# Side-chain changes in a minibinder against 5-formyltetrahydrofolate cyclo-ligase

The target was 5-formyltetrahydrofolate cyclo-ligase from Gammaproteobacteria, an enzyme of folate metabolism.

Target sequence: MTVSNLIATKNGTSPANQLRHTLRERRRSLSRAEQTANAEAAAGHLIRWGIFLRYQSIALYHACDGELDPSPIIHRGFSYGKKLYLPVLRGGNKNALWFVPHHPEQRMWKNRFGIDEPDSGRNGRIAPWGLDLILLPLVGFDQMGNRLGMGGGFYDRTLAFLKWRSHWHRPTLIGMAHECQRLQKIEAHSWDIPLDGIVSESGVQLIDKGKA

Starting minibinder, 94 residues: MVTIRARVKFYDKNGELLDEFVELFDISDEEIENATDEEFPEEDFKGLPKVPINFYGVDKLSPNSRKELKKYIKKHLKAMAKFLDADSVELFVL

Computed backbone of the complex, before any changes:
Amino acid sequence: MTVSNLIATKNGTSPANQLRHTLRERRRSLSRAEQTANAEAAAGHLIRWGIFLRYQSIALYHACDGELDPSPIIHRGFSYGKKLYLPVLRGGNKNALWFVPHHPEQRMWKNRFGIDEPDSGRNGRIAPWGLDLILLPLVGFDQMGNRLGMGGGFYDRTLAFLKWRSHWHRPTLIGMAHECQRLQKIEAHSWDIPLDGIVSESGVQLIDKGKA
Amino acid sequence: MVTIRARVKFYDKNGELLDEFVELFDISDEEIENATDEEFPEEDFKGLPKVPINFYGVDKLSPNSRKELKKYIKKHLKAMAKFLDADSVELFVL
């Protein structure tokens, strides 16, 4: 066994991918009781913050892999008559998302990544600028609104149009994460779209973008 | 502050409508006061498609509001066109 072989093995993993792995393991290590408690707490914070007074069209997600679960917000959104949407893969190697209407008792199926999608196809799909609010899952976040996603760039490509926003008001971007996913600092890339806020079991934190 | 209401339409290469919506574009009094004929440089549009944007009804706007609308909306519309795979864009001031 040569030194080159050992060096190649040691240096074969990118620092960002290693960090994602660590944070996913932290997220997965939460007990089911902790995950449930965190989901209820986050929903309570969003409701007290006025999510349903502020927004009519809201995109969410079905939690997987220990993600902070927006189900309690989804259930309340239906009862408040909100227009809820779920992301679906755009296809055609775009690595981006469309948004389709979500309604109660909708049939779901798993896409090629094991993520639930509505069984209604692409009927009623909209682009992200048709939404007032997007709640998106995170792997990691910091206090400046920088985020780590799953590494495929789906939300970054979907939201790339916001990079050029100077006089545009929507959608608002709120990341959902457990506190154990908080980092001290994330190095942002030029293509990263920063969050407008973050919700966790500890509360809603709005990001001040006026000063860097 | 001036708020401009505009209808925006995106078309594919065959002239089929891909998306349509009404947009609000807010321009501060300071931006209007300081408006110039200066355009953003070509490097600011790197990564954006070269789709034509046709403006209609802009004569309803003051000259400075017209300058600011055209100057700042182009990058945003081109980014949306990239997402939609649009070949052209129309903007109608309402």

The target's site combined an aromatic surface (Trp98, Trp129, Phe161 and Trp164), a loop bearing His167, Trp168 and His169, and the basic residues Arg90 and Lys94. The binder met it mainly through helix 2 and strand 2. All structures and outcomes described here came from computation, and none from experiment. Each candidate was built on, and compared with, the best design so far, called the baseline.

## 1. Lys75Arg

Lys75, in binder helix 2, rested against the target's Trp164. After Lys75Arg, the binder showed a predicted gain in affinity, and this candidate became the baseline. Arginine kept the same partner, and its flat guanidinium group may lie better against an indole ring than lysine's amine does.

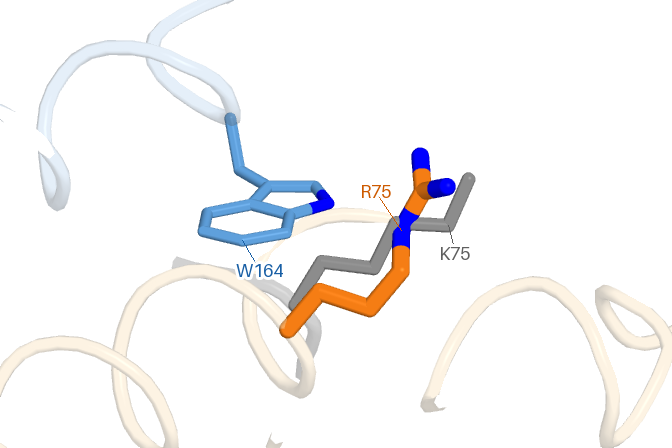
Lys75Arg beside target Trp164, with the old side chain in gray, the new one in orange and the target in blue. In every panel, a dashed line is a polar contact in that particular model; the discussion ignores those that don't recur across predictions.

## 2. Leu24Asp

Leu24, in binder strand 2, only grazed the target's His167 and Trp168. The predicted effect of Leu24Asp on binding was neutral, and the baseline stood. Aspartate was equally peripheral, which probably explains why a charge was tolerated.

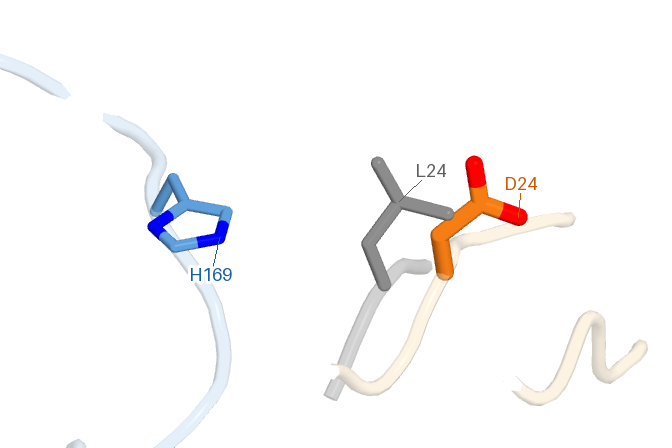
Leu24Asp with target His169.

## 3. Asp19Trp + Arg75Trp

The binder's Asp19, in strand 2, hydrogen-bonded to target Trp129, while Arg75 lay against target Trp164. With tryptophan at both positions, the modelled complex was far less stable, and the pair was discarded.

Trp19 contacted the target's Trp98, Ile126, Ala127 and Trp129, and Trp75 its Ala160, Lys163 and Trp164. Other contacts also appeared, but binder Leu48 and Ala79 lost Trp164, and Glu31 stopped packing against target His167. The added bulk may have disturbed the existing fit, although neither change was tested alone.

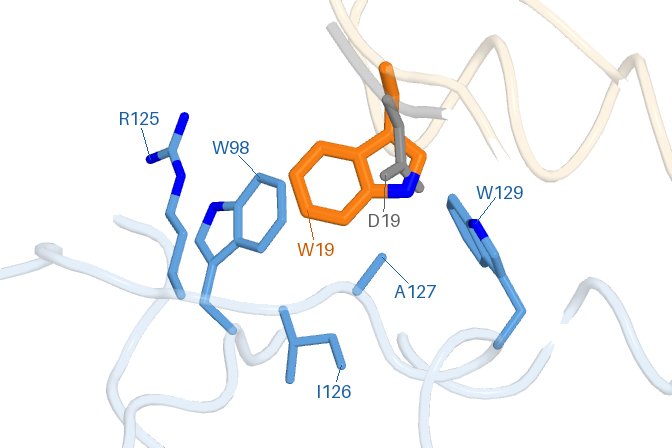
Asp19Trp among target Trp98, Arg125, Ile126, Ala127 and Trp129.

## 4. Glu68Val

Glu68, in binder helix 2, had no lasting contact with the target. Glu68Val brought a gain in computed affinity and was carried forward. Valine merely brushed target His167, and binder Glu31 lost its packing against that residue, so the contacts did not explain the gain.

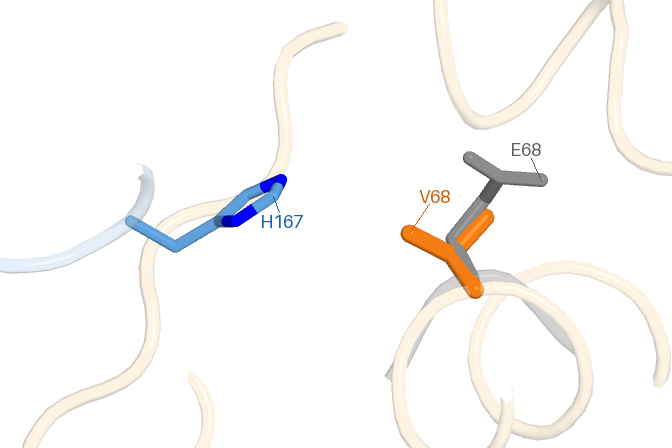
Glu68Val near target His167.

## 5. Ile73Ser

Ile73, in binder helix 2, leaned on the target's Trp168. Ile73Ser was predicted to be favorable for binding and entered the baseline.

Serine still touched Trp168, and strand 2 engaged the target loop more closely. The backbone of binder Val22 hydrogen-bonded to target Arg170, while binder Glu23 packed against target His169 and bonded to its backbone. A smaller side chain plausibly let the loop settle against the strand.

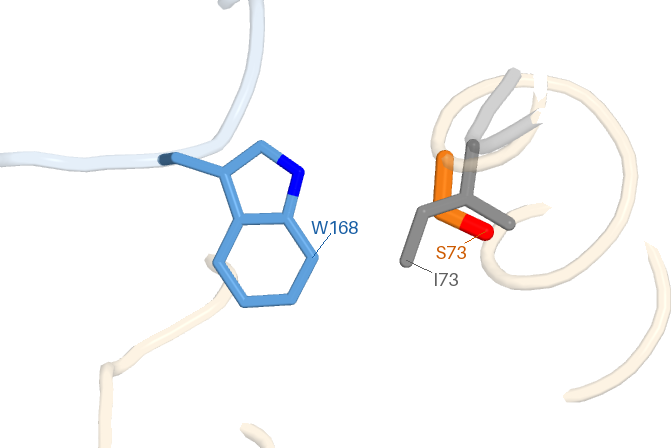
Ile73Ser beside target Trp168.

## 6. His76Met + Met80Phe

In binder helix 2, His76 sat among the target's Phe161, Trp164, Arg165 and Trp168 and hydrogen-bonded to the Phe161 backbone. Met80 touched target Trp129 and Phe161. With His76Met + Met80Phe, the complex was predicted to be much less stable, and neither change was kept.

Both new residues retained their packing partners, but the hydrogen bond disappeared. That loss, crowding by the rigid phenyl ring, or both could have been responsible.

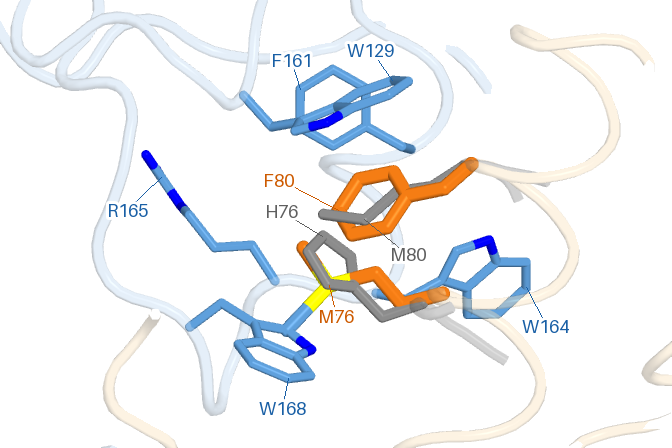
His76Met + Met80Phe with target Trp129, Phe161, Trp164, Arg165 and Trp168.

## 7. Glu31Arg

Glu31, in binder helix 1, formed a hydrogen bond with target His167. After Glu31Arg, the binder showed a large loss in predicted affinity, so glutamate stayed.

Arginine only skimmed target Ser166. Binder Leu24 gained contact with target Trp168, but Glu23 lost it, and the bonds from Val22 to target Arg170 and from Glu23 to the His169 backbone broke. The longer, oppositely charged residue apparently removed an anchor for the target loop.

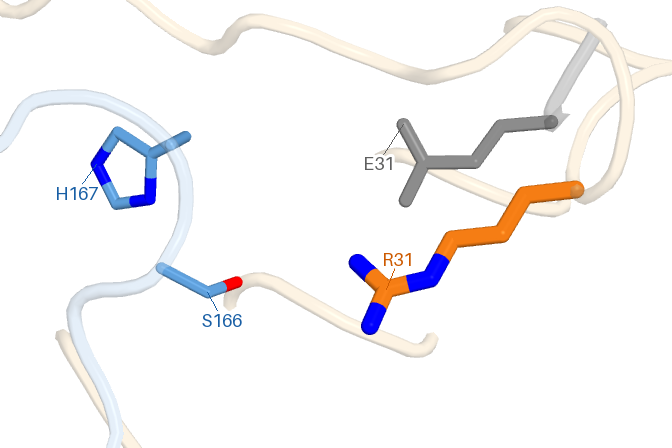
Glu31Arg near target Ser166 and His167.

## 8. Ser73Lys

The binder's Ser73 lay against target Trp168. Ser73Lys was computed to be strongly unfavorable for binding and was dropped. Lysine hardly reached Trp168, and although binder Phe21 now met that ring, the strand 2 contacts that had arrived with serine vanished. A long, charged side chain probably held the loop away.

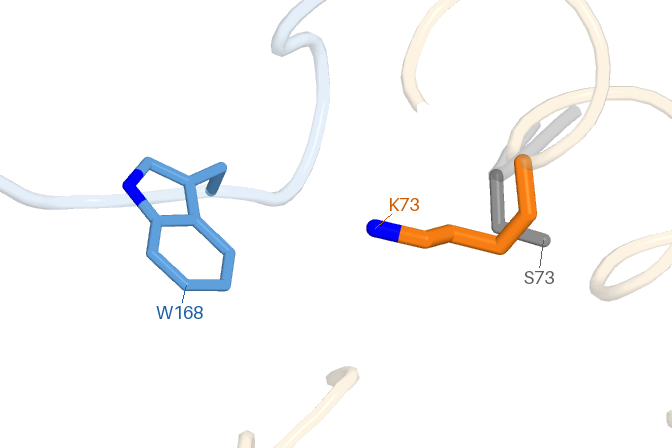
Ser73Lys beside target Trp168.

## 9. Phe25Trp

Phe25, in binder strand 2, contacted the target's His167 and Trp168. With Phe25Trp, the modelled complex was less stable, and phenylalanine was retained. Tryptophan kept both partners, but binder Val22 lost its bond to target Arg170 and Glu23 its hold on target His169. The larger ring may have displaced the loop.

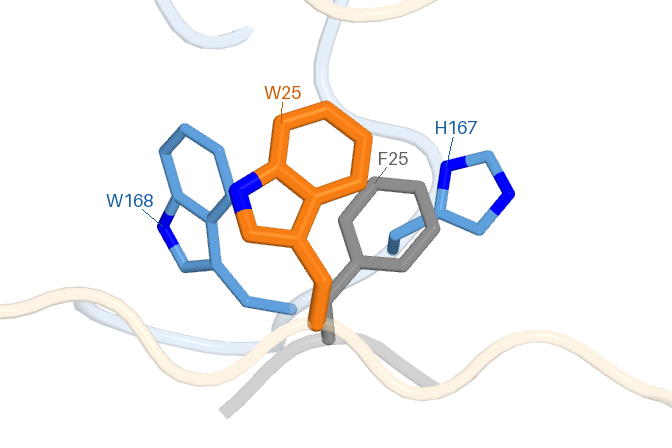
Phe25Trp with target His167 and Trp168.

## 10. Glu23Thr + Phe83Glu

The binder's Glu23 lay along target Trp168, His169 and Arg170, bonding to the loop backbone and forming a salt bridge with Arg170. Phe83, in helix 2, nestled among target Arg90, Trp98, Ala127, Pro128, Trp129 and Thr158. After Glu23Thr + Phe83Glu, predicted affinity fell far below the baseline, and the candidate was set aside.

Thr23 kept only Trp168. Glu83 touched Trp129 and paired with Arg90, while binder Asp85 lost its salt bridges to Arg90 and Lys94, and binder Leu84 lost Trp98. A new backbone bond joined binder Leu24 to His169. A carboxylate likely suited the largely nonpolar pocket poorly, though the losses at position 23 may also have mattered.

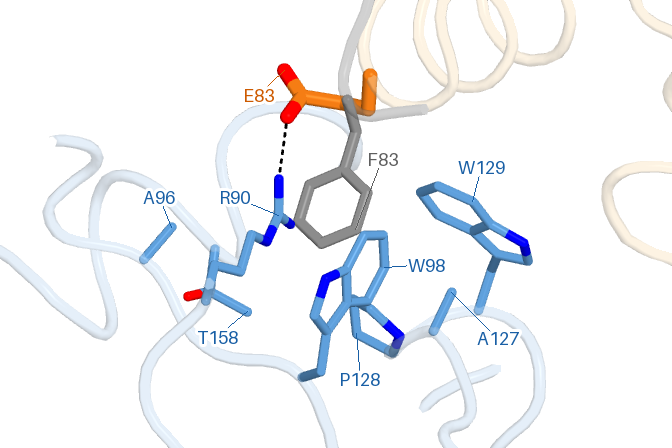
Phe83Glu among target Arg90, Ala96, Trp98, Ala127, Pro128, Trp129 and Thr158.

## 11. Tyr72Asn

Tyr72, in binder helix 2, rested on target His167. The prediction for Tyr72Asn was neutral, leaving the baseline unchanged. Asparagine maintained the contact, suggesting that it did not require an aromatic ring.

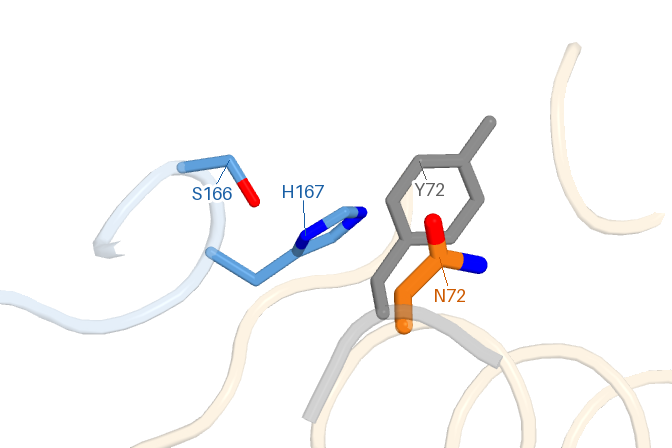
Tyr72Asn near target Ser166 and His167.

## 12. Tyr72Trp

The same tyrosine, adjoining target His167, was next replaced with tryptophan. The modelled complex was about as stable as before, and tyrosine stayed. Tryptophan reached target Ser166 as well as His167, but extra surface here seemed to count for little.

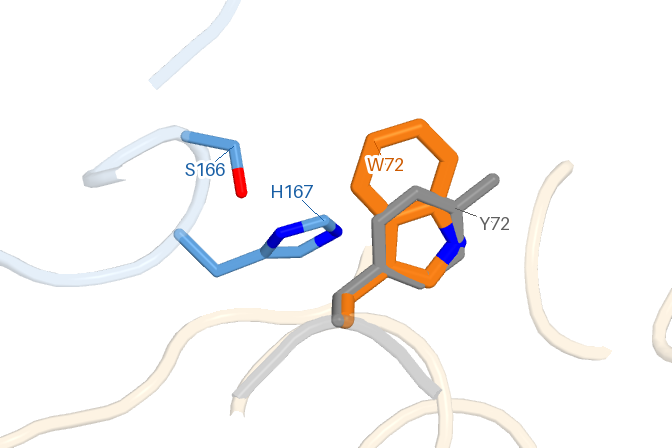
Tyr72Trp near target Ser166 and His167.

## 13. Asp19Gly + Phe83Ile

The binder's Asp19 bonded to target Trp129, while Phe83 filled its pocket and made a backbone hydrogen bond to target Arg90. Asp19Gly + Phe83Ile produced a large loss in computed affinity and was not adopted.

Glycine made no persistent contact. Isoleucine touched target Trp98, Trp129 and Phe161 but lost Arg90, Ala127, Pro128 and Thr158, and binder Asp85 no longer paired with Arg90. Hydrophobicity alone may be insufficient at position 83, although glycine also removed a hydrogen bond and could have loosened strand 2.

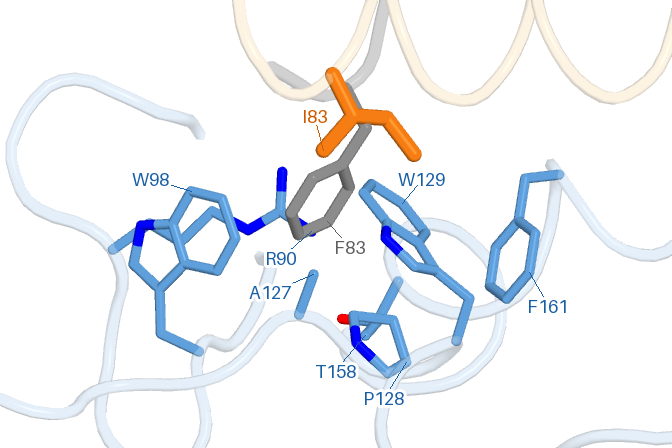
Phe83Ile among target Arg90, Trp98, Ala127, Pro128, Trp129, Thr158 and Phe161.

## 14. Glu23Asp + His76Tyr

The binder's Glu23 bonded to the backbone of target His169 and Arg170 and paired with the Arg170 charge. His76 bonded to the backbone of target Phe161. Glu23Asp + His76Tyr was predicted to favor binding and became the baseline.

Aspartate kept the backbone bonds without the salt bridge. Tyrosine preserved histidine's packing but bonded to the Arg170 backbone instead. Binder Leu24 gained a backbone-to-backbone bond with His169, and Ser73 a hydrogen bond to target Trp168. The shorter acid and longer aromatic may together have drawn the loop closer, but their contributions were not separated.

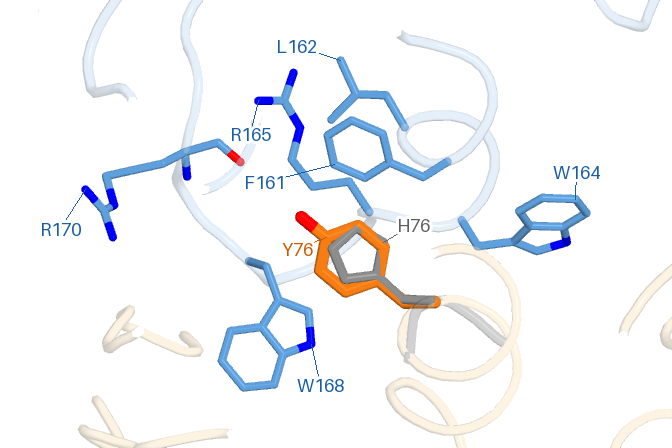
His76Tyr among target Phe161, Leu162, Trp164, Arg165, Trp168 and Arg170.

## 15. Leu24Thr

The binder's Leu24 now touched target His169 and shared a backbone bond with it. After Leu24Thr, predicted affinity was on a par with the baseline, which was retained. Threonine bonded to His169 through both backbone and side chain. As with aspartate earlier, side-chain identity appeared to matter little here.

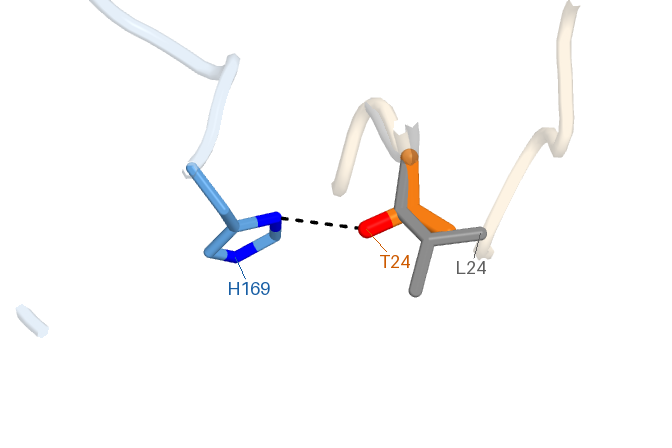
Leu24Thr beside target His169.

## 16. Phe21Leu + Leu69Met

Phe21, in binder strand 2, lay against target Trp129, and Leu69, in helix 2, just reached target Trp168. The computed effect of Phe21Leu + Leu69Met was neutral, and neither was carried forward. Leucine kept the Trp129 contact, and methionine packed against Trp168. These conservative changes were either individually tolerated or offset each other.

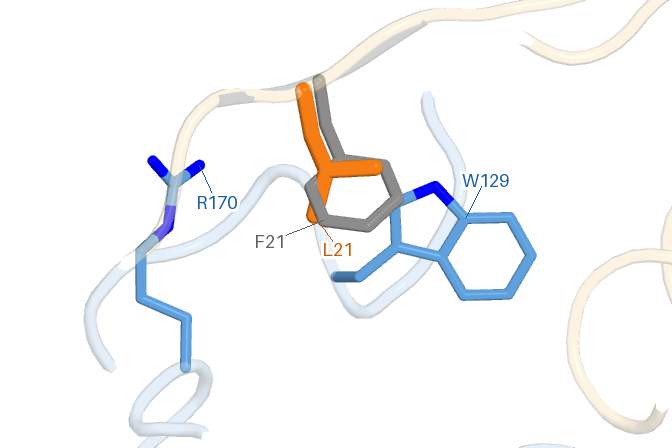
Phe21Leu with target Trp129 and Arg170.

## 17. Ser73Met

The binder's Ser73 both touched and hydrogen-bonded to target Trp168. With Ser73Met, the complex was predicted to be far less stable, so serine remained.

Methionine contacted Trp168 without the hydrogen bond. Binder Leu91 lost Trp168, and Asp23 lost its bond to the target's His169 backbone. Together with isoleucine and lysine, this suggested that larger residues at position 73 interfered with seating the loop.

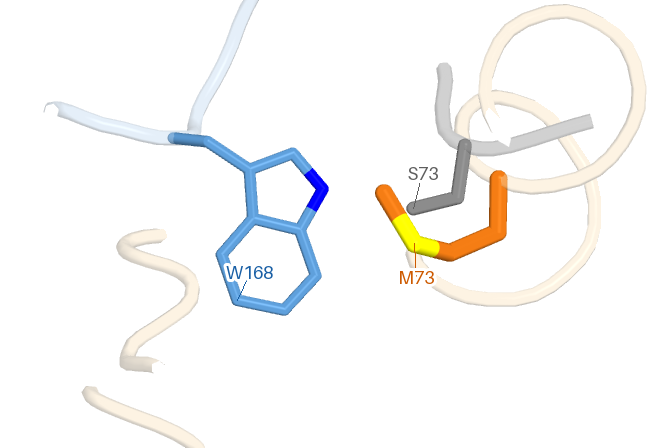
Ser73Met beside target Trp168.

## The resulting design and the target's preferences

Candidate 14 was the best overall. It carried Glu23Asp + Glu68Val + Ile73Ser + Lys75Arg + His76Tyr and was predicted to bind far better than the starting design, with a confidently modelled interface.

Final sequence: MVTIRARVKFYDKNGELLDEFVDLFDISDEEIENATDEEFPEEDFKGLPKVPINFYGVDKLSPNSRKVLKKYSKRYLKAMAKFLDADSVELFVL

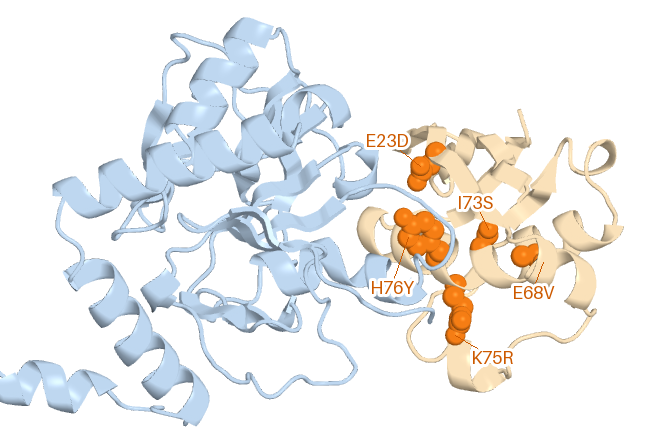
The final complex, with the target in pale blue, the binder in pale orange and side chains that differ from the start as orange spheres.

The predictions favored a binder whose helix 2 covered the target's aromatic surface: arginine at 75 against Trp164, Met80 against Trp129 and Phe161, and Phe83 in the pocket beside Trp98. Nearby, binder Asp85 paired with target Arg90 and Lys94. Valine at 68 was also preferred to glutamate, for no evident structural reason.

They also favored a close, hydrogen-bonded fit to the target loop from His167 to Arg170. On the binder, this involved a small serine at 73, glutamate at 31, phenylalanine rather than tryptophan at 25 and, as a pair, a short acid at 23 with a hydrogen-bonding aromatic at 76. Positions 24 and 72 tolerated varied side chains.

The predictions argued against bulk at 73 and arginine at 31. Less conclusively, because the changes came in pairs, they disfavored replacing Phe83 or Asp19, placing tryptophan at 75, and combining Met76 with Phe80. Overall, they rewarded keeping the target loop seated along strand 2 more than adding large side chains.